User: A loop tryptophan, set between an aspartate and an isoleucine, marks the site on this target, an alkyl hydroperoxide reductase/thiol specific antioxidant/Mal allergen protein. The binder is a nanobody, numbered sequentially along its chain.

Target: MPPSEGETVPDFASLLCDGETFRSTPFSDALGARGGVVVCTGFVFSAIARNWWKRFVRAGWDEFDGVPVLGVSRDGPYAQNEFLRWLGRPDIRFFVDVNGDVSEAFDLLGDRSHMANVSTPWRSAFVLDPDREVQYAFVADDWISPLPVADIETAVADL

Starting nanobody: EVQLVESGGGLVQPGGSLRLSCAASGGTDEGTIMGWFRQAPGKEREFVAAILVRTGKTAYADSVKGRFTISADNSKNTAYLQMNSLKPEDTAVYYCAKGDDDDFDDWGQGTLVTVSS

Structure prediction before any mutation:
Amino acid sequence: MPPSEGETVPDFASLLCDGETFRSTPFSDALGARGGVVVCTGFVFSAIARNWWKRFVRAGWDEFDGVPVLGVSRDGPYAQNEFLRWLGRPDIRFFVDVNGDVSEAFDLLGDRSHMANVSTPWRSAFVLDPDREVQYAFVADDWISPLPVADIETAVADL
Amino acid sequence: EVQLVESGGGLVQPGGSLRLSCAASGGTDEGTIMGWFRQAPGKEREFVAAILVRTGKTAYADSVKGRFTISADNSKNTAYLQMNSLKPEDTAVYYCAKGDDDDFDDWGQGTLVTVSS
Repeated sequence: MPPSEGETVPDFASLLCDGETFRSTPFSDALGARGGVVVCTGFVFSAIARNWWKRFVRAGWDEFDGVPVLGVSRDGPYAQNEFLRWLGRPDIRFFVDVNGDVSEAFDLLGDRSHMANVSTPWRSAFVLDPDREVQYAFVADDWISPLPVADIETAVADL
Repeated sequence: EVQLVESGGGLVQPGGSLRLSCAASGGTDEGTIMGWFRQAPGKEREFVAAILVRTGKTAYADSVKGRFTISADNSKNTAYLQMNSLKPEDTAVYYCAKGDDDDFDDWGQGTLVTVSS
């Protein structure tokens, strides 16, 4: 089961991309003073990912005070950095999950039958406090439905 | 091999409406998506709308939300894009696409929509 409200998500360390470089970073070190938002996406640069991430930036998700937004995808760091540059280098970072270990630990992996059974995380958002406790969780049950932007923003405001 | 044939493009005045159709060969399953993309001269191809053909769930680009409606008729393997309140900025070649999950494998050749006085 994916993490739900009141649960503490596991810590991990992986490469964290900022649109310019990348370095191994513990997840707990990437959170801000008020917590953070973890957003899992299929692949960067897919048509749907381009649409939704532009929307998140336009909505000001790179400006949440003390609440960084952290993407997770199974892309490598060069693709993630290029995607962040394409977005205009917002103050958003991506964790590299090439091996799927983070997505598996969150129990988010779904097989993509028309992509040769590549597994990617279901699109999801987790609003976390500084101790990685889930305050709000959304996990999509399809590959195109939007994240609930207003509900996520409310949860961020309530941190 | 999936074949996609778009129709319904044309010249329309600002504020007008057009309905695009996309007939697809091949079958559908629970994950099948159909969508519309557009490309204006000198710009990248951009997402317009998508639909999960079996469930009817939809997604839209912000620039068209509230003005465009995507729908599907599974018995005819056809997707439609109803475009209302058209603006000059909507001028583009509109491409139909079909795929599964959040990606598109097959593309039509496009139909031109021109919004001009």

Advisor: All structures and effects here are predicted, and none comes from a measurement. Each mutant builds on the reference, the best design so far.

User: Binder Leu52 rests against target Asp142 and Ile144, binder Ile51 grazes that isoleucine, and binder Asp103 has no steady partner. What do isoleucine 51 to methionine, leucine 52 to alanine and aspartate 103 to serine do together?

Advisor: They impair predicted binding. No reliable pose emerges, so contacts cannot explain why.

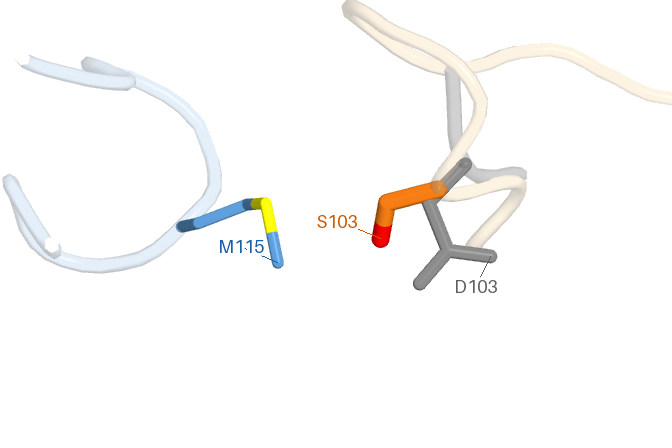
Aspartate 103 to serine near target Met115, with the old side chain gray, the new orange and the target's residues blue. Dashes in these pictures mark polar contacts in a single prediction; only those that persist from model to model count as bonds in the text.

User: Does a mutant with isoleucine 33 to phenylalanine, alanine 59 to methionine and phenylalanine 104 to methionine bind more tightly? The first two positions touch target Ile144, and the third target Ala47.

Advisor: No, less tightly in the prediction. Again the pose is uncertain, and no single edit can be blamed.

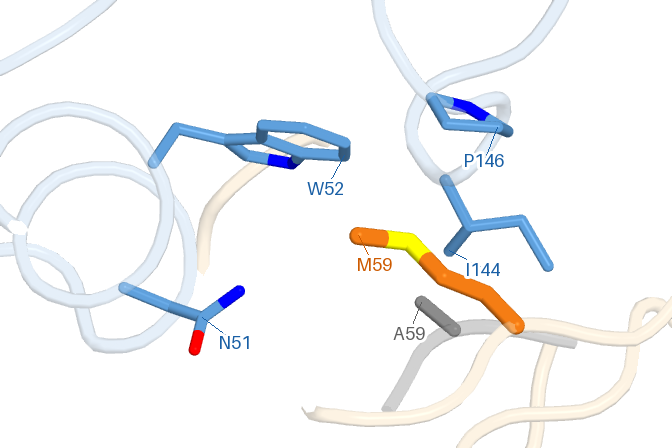
Alanine 59 to methionine among target Asn51, Trp52, Ile144 and Pro146.

User: Is aspartate 103 to glutamine alone, at that unpartnered CDR3 position, worse at binding?

Advisor: No, it is predicted to be far better and becomes the reference. Gln103 also lacks a steady partner, but the binder's Tyr60 backbone gains a hydrogen bond to target Asn51. The benefit may be indirect, with glutamine settling this acidic loop.

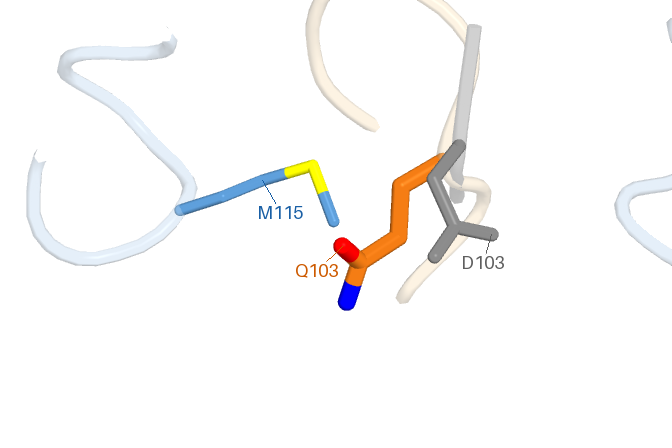
Aspartate 103 to glutamine near target Met115.

User: Is binding preserved with lysine 57 to arginine, aspartate 100 to glycine and aspartate 101 to tyrosine? The lysine pairs with target Asp141 and Asp142, position 100 touches target His114, and 101 meets target Arg112 and Trp143.

Advisor: No, predicted binding is reduced. Arginine keeps both salt bridges, but glycine only brushes His114, and tyrosine trades a salt bridge to Arg112 for broader packing. Either loss could matter.

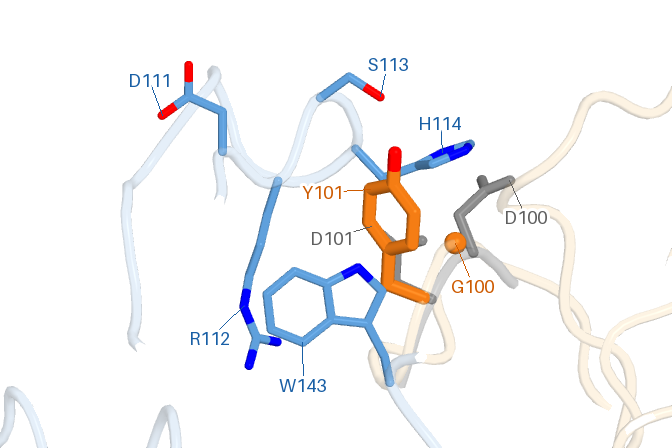
Aspartate 101 to tyrosine and aspartate 100 to glycine beside target Arg112, His114 and Trp143.

User: With isoleucine 33 to leucine and isoleucine 51 to phenylalanine, where both isoleucines skim target Ile144, is the complex more or less stable?

Advisor: Less stable, as modelled. Leucine sits more snugly on Ile144, but binder Asp29 loses a hydrogen bond to target His114, perhaps because CDR1 shifts.

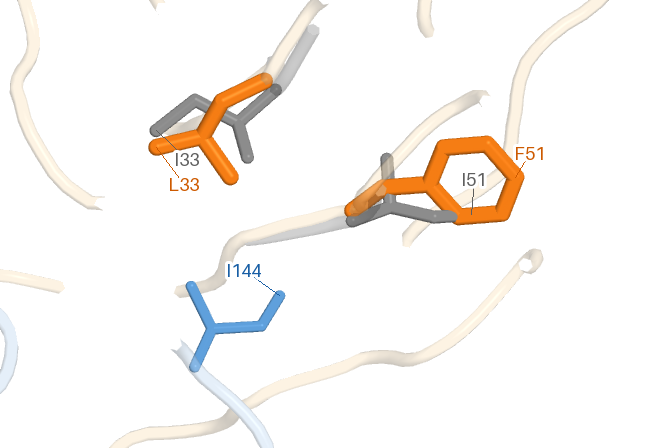
Isoleucine 33 to leucine and isoleucine 51 to phenylalanine near target Ile144.

User: Rank isoleucine 51 to methionine, threonine 58 to phenylalanine and alanine 59 to methionine, together, against the reference. All three positions border target Ile144, and the alanine also meets target Trp52.

Advisor: The reference is predicted to bind far more strongly. Binder Met59 reaches target Ile48, Asn51 and Trp52, while binder Tyr60 loses its bond to Asn51. The added bulk may displace the backbone from this helix.

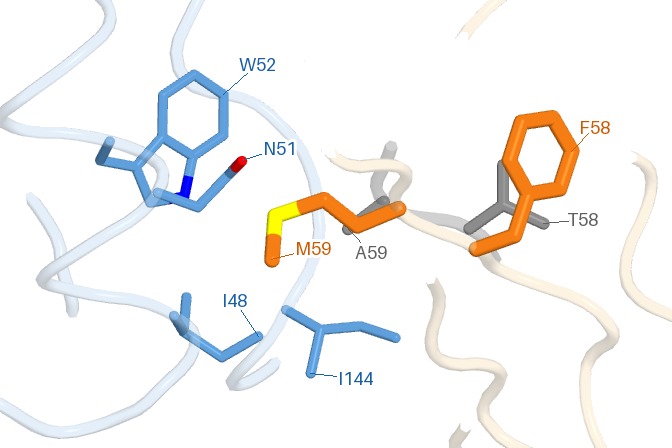
Alanine 59 to methionine and threonine 58 to phenylalanine by target Ile48, Asn51, Trp52 and Ile144.

User: What do lysine 57 to serine and aspartate 100 to glutamine do? The lysine bridges to target Asp141 and Asp142, and the aspartate lies against target His114.

Advisor: They enhance predicted binding, and both join the reference. Serine hydrogen-bonds to Asp142 and glutamine to His114, while binder Asp101 adds packing against target Arg112. Neutral hydrogen bonders may fit better here, though their contributions cannot be separated.

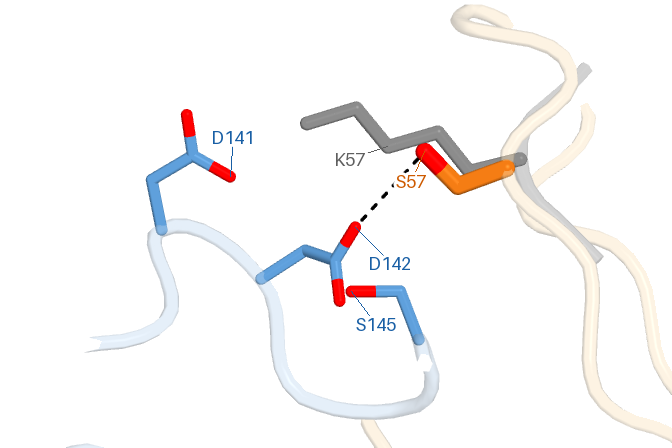
Lysine 57 to serine beside target Asp141, Asp142 and Ser145.

User: Is binding preserved with aspartate 101 to tyrosine alone? The aspartate touches target Trp143 and forms a salt bridge with target Arg112.

Advisor: No, computed binding is reduced. Tyrosine lies against target His114 and Trp143, which in this setting apparently fails to repay the lost salt bridge.

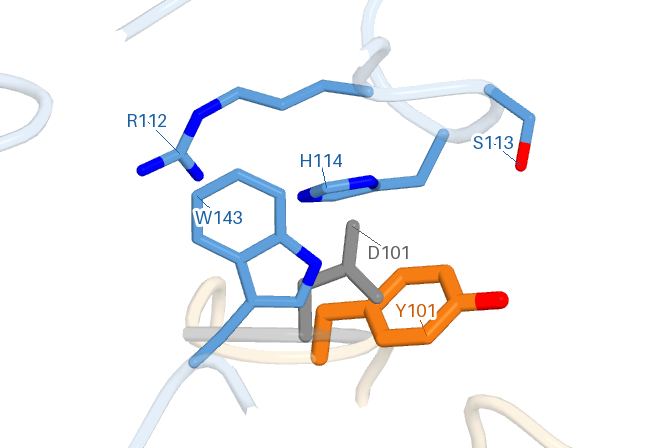
Aspartate 101 to tyrosine among target Arg112, Ser113, His114 and Trp143.

User: Does threonine 55 to lysine, at a CDR2 position without a steady contact, tighten binding?

Advisor: No, the mutant is expected to bind about as tightly, so the reference stays. Lysine forms salt bridges with target Asp141 and Asp142, perhaps offset by the cost of shedding water.

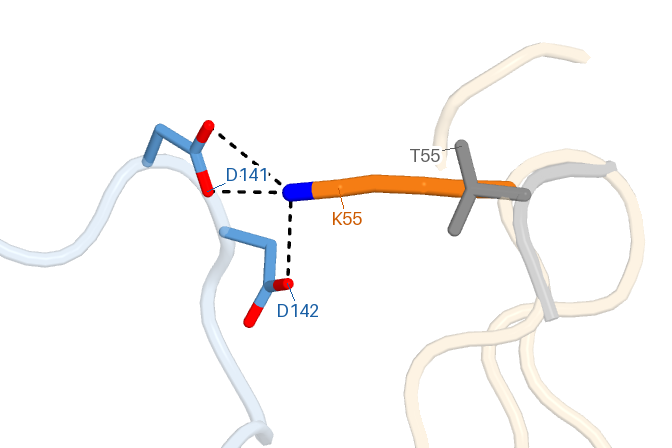
Threonine 55 to lysine near target Asp141 and Asp142.

User: Binder Gly31 in CDR1 has no regular partner either. Is glycine 31 to asparagine worse?

Advisor: No, predicted binding is comparable, and the edit is not kept. Asparagine finds no lasting contact, although the binder's Tyr60 backbone gains a hydrogen bond to target Arg55.

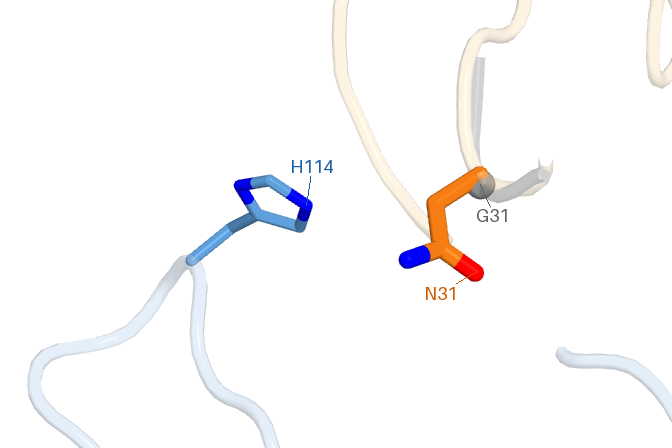
Glycine 31 to asparagine near target His114.

User: Binder Thr58 lightly touches target Ile144, Ser145 and Pro146. Would threonine 58 to leucine make the complex more or less stable?

Advisor: About equally stable in the model, leaving the reference unchanged. Leucine makes the same glancing contacts, so it probably buries little extra surface.

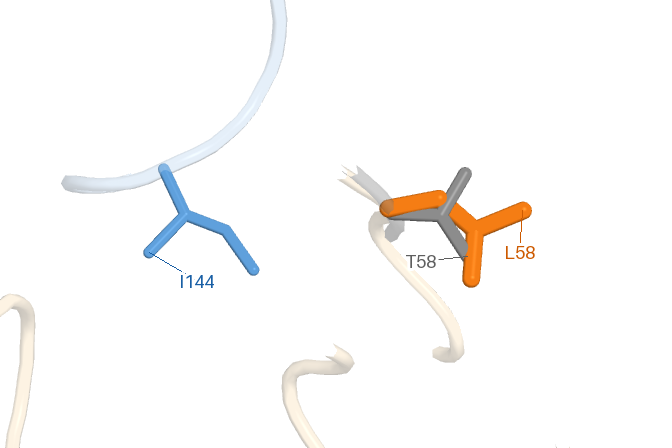
Threonine 58 to leucine beside target Ile144.

User: Binder Asp102 sits against target Ile48 and Trp143 and pairs with target Arg112. How does aspartate 102 to histidine rank?

Advisor: The reference binds far more strongly, by prediction. Histidine touches target Met115 and Thr120 instead, suggesting that a carboxylate is what anchors this position to the arginine.

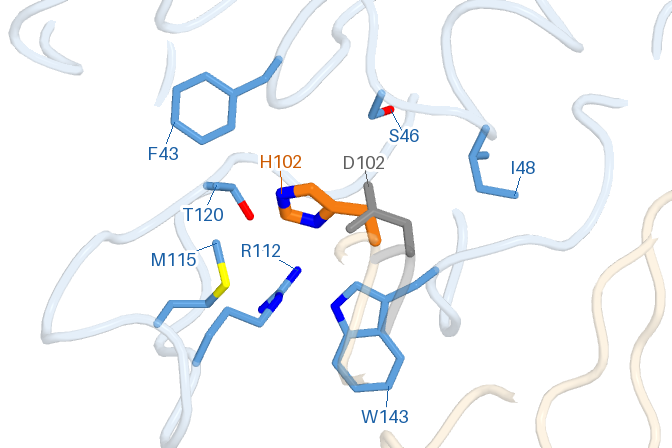
Aspartate 102 to histidine among target Ile48, Arg112, Met115, Thr120 and Trp143.

User: What does aspartate 29 to phenylalanine do alongside aspartate 101 to tyrosine? The first aspartate grazes target His114, and the second holds target Arg112 and Trp143.

Advisor: The pair impairs modelled binding. Tyrosine hydrogen-bonds to the target backbone at Ser113 and His114, but phenylalanine finds no steady partner. Losing the salt bridge at 101 and binder Gln100's bond to His114 may outweigh the gains.

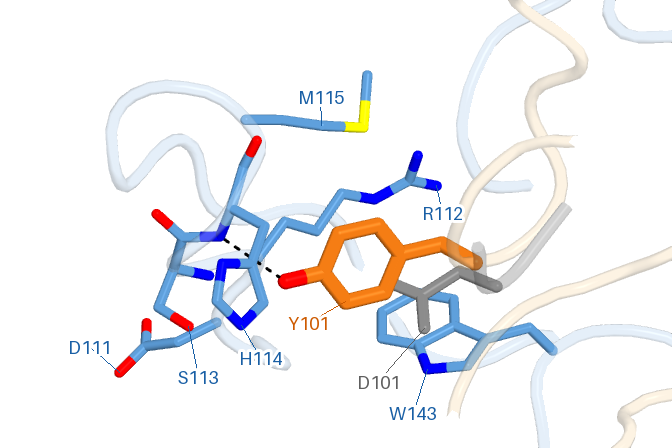
Aspartate 101 to tyrosine by target Arg112, Ser113, His114, Met115 and Trp143.

User: Binder Ile33 leans on target Ile144. Does isoleucine 33 to tryptophan give tighter binding?

Advisor: No, predicted binding is far weaker. Tryptophan reaches target Asp142 as well as Ile144, but binder Ser57 and Tyr60 lose their hydrogen bonds to the target. The large ring probably crowds the interface.

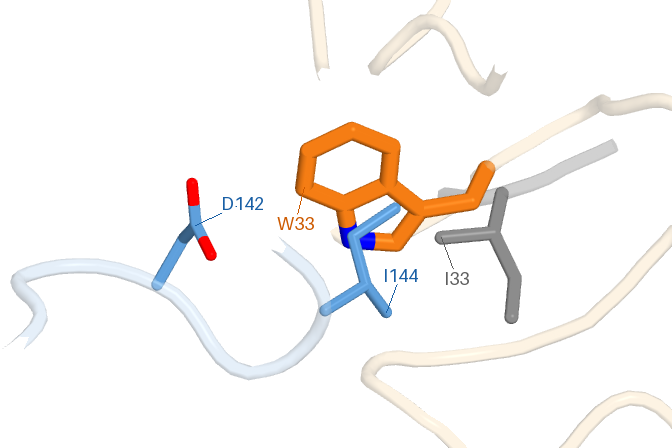
Isoleucine 33 to tryptophan beside target Asp142 and Ile144.

User: Binder Ser57 hydrogen-bonds to target Asp142. Is serine 57 to phenylalanine worse at binding?

Advisor: Yes, it is computed to be worse. The ring rests on Asp142 without a hydrogen bond, likely a poor match for a charged group.

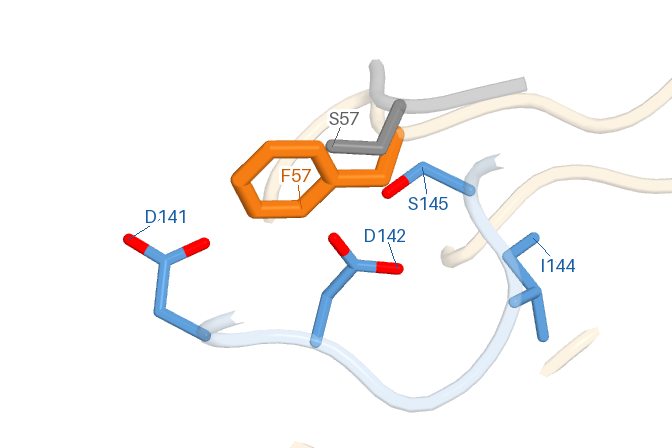
Serine 57 to phenylalanine near target Asp141, Asp142, Ile144 and Ser145.

User: Is binding preserved with aspartate 29 to phenylalanine, leucine 52 to glycine and aspartate 101 to tyrosine? On the target, the old residues respectively brush His114, skim Asp142 and Ile144, and hold Arg112 and Trp143.

Advisor: Yes, predicted binding is essentially preserved, and the reference stays. Tyrosine again bonds to the target backbone, and binder Ser57 now presses against Asp142 and Ile144. Removing leucine may let CDR2 settle closer and compensate.

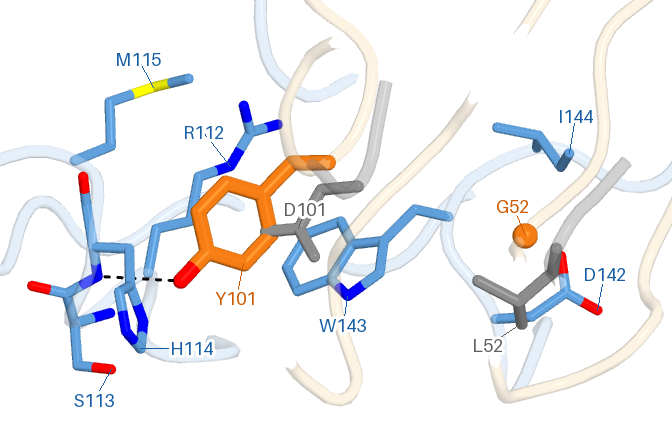
Aspartate 101 to tyrosine and leucine 52 to glycine by target Arg112, His114, Asp142, Trp143 and Ile144.

User: Would glycine 31 to asparagine, threonine 55 to lysine and aspartate 101 to tyrosine together make the complex more or less stable? Only the aspartate has steady partners, target Arg112 and Trp143.

Advisor: More stable in the prediction, and this mutant becomes the reference. Asparagine hydrogen-bonds to Trp143, and lysine engages both the charge and backbone of target Asp141. Tyrosine nestles among target Arg112, His114, Met115 and Trp143, bonding to the Ser113 and His114 backbone. None of these edits helps alone, so they seem to support one another.

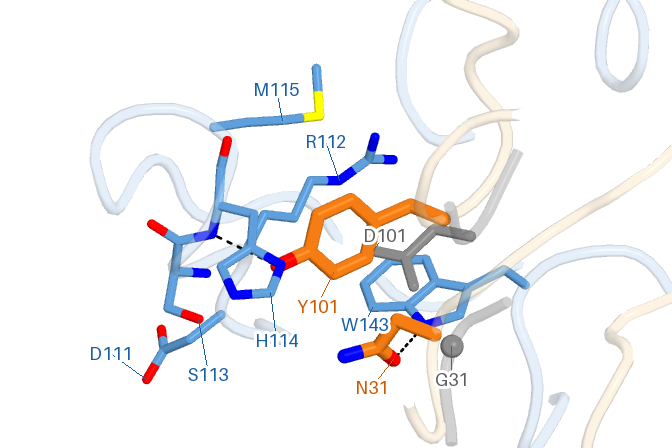
Aspartate 101 to tyrosine and glycine 31 to asparagine among target Arg112, Ser113, His114, Met115 and Trp143.

User: Binder Asn31 bonds to target Trp143, and binder Leu52 rests on target Asp142 and Ile144. Rank asparagine 31 to threonine plus leucine 52 to tyrosine against the reference.

Advisor: The reference is expected to bind far more strongly. Tyrosine gains a bond to the Trp143 backbone, but threonine loses asparagine's bond, and binder Lys55, Ala59 and Tyr60 give up contacts. The lost bond, crowding at 52, or both could be responsible.

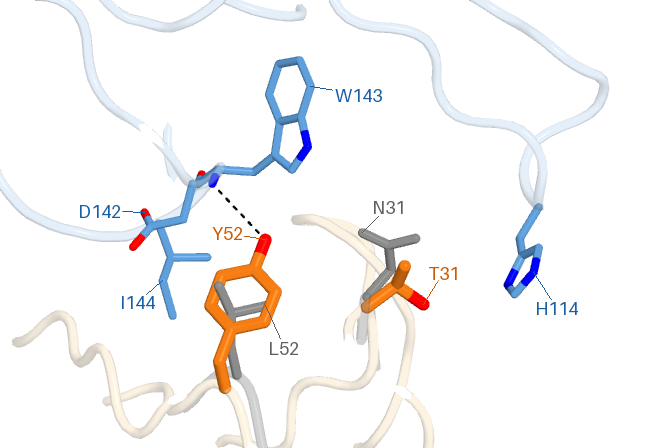
Leucine 52 to tyrosine and asparagine 31 to threonine near target His114, Asp142, Trp143 and Ile144.

User: Which design is best overall, and what does this target want?

Advisor: The best carries Asn31, Lys55, Ser57, Gln100, Tyr101 and Gln103, and is predicted to bind far better than the start.

Final nanobody: EVQLVESGGGLVQPGGSLRLSCAASGGTDENTIMGWFRQAPGKEREFVAAILVRKGSTAYADSVKGRFTISADNSKNTAYLQMNSLKPEDTAVYYCAKGQYDQFDDWGQGTLVTVSS

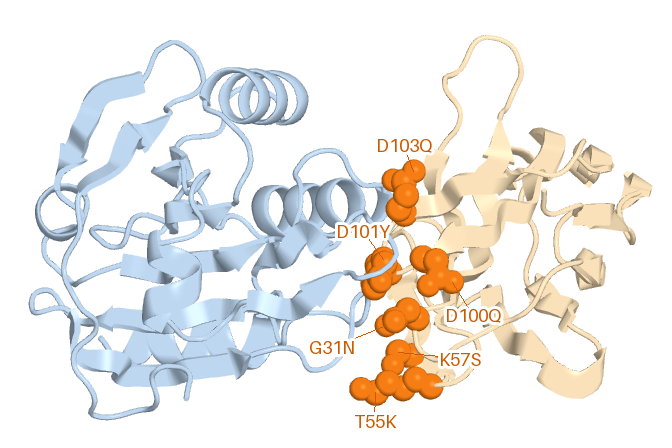
The whole final complex, with the target pale blue, the binder pale orange and side chains that differ from the start as orange spheres.

In CDR3, the predictions favor aspartate at 102 facing target Arg112, and glutamine at 103 despite its lack of steady contact. They also favor serine at 57 together with glutamine at 100, hydrogen-bonding to target Asp142 and His114. Binder Asn31, Lys55 and Tyr101 are favored as a set around target Trp143 and its neighbors.

Along the target's helical face, binder Phe37, Phe47, Ala59 and Phe104 supply nonpolar packing, the Tyr60 backbone supplies hydrogen bonds, and Asp62 pairs with target Arg55 and Arg58.

The predictions disfavor histidine at 102, tryptophan at 33, phenylalanine at 57 and tyrosine at 101 on its own. Extra bulk at 51, 52 or 59 also looks risky, though that evidence comes only from combined edits.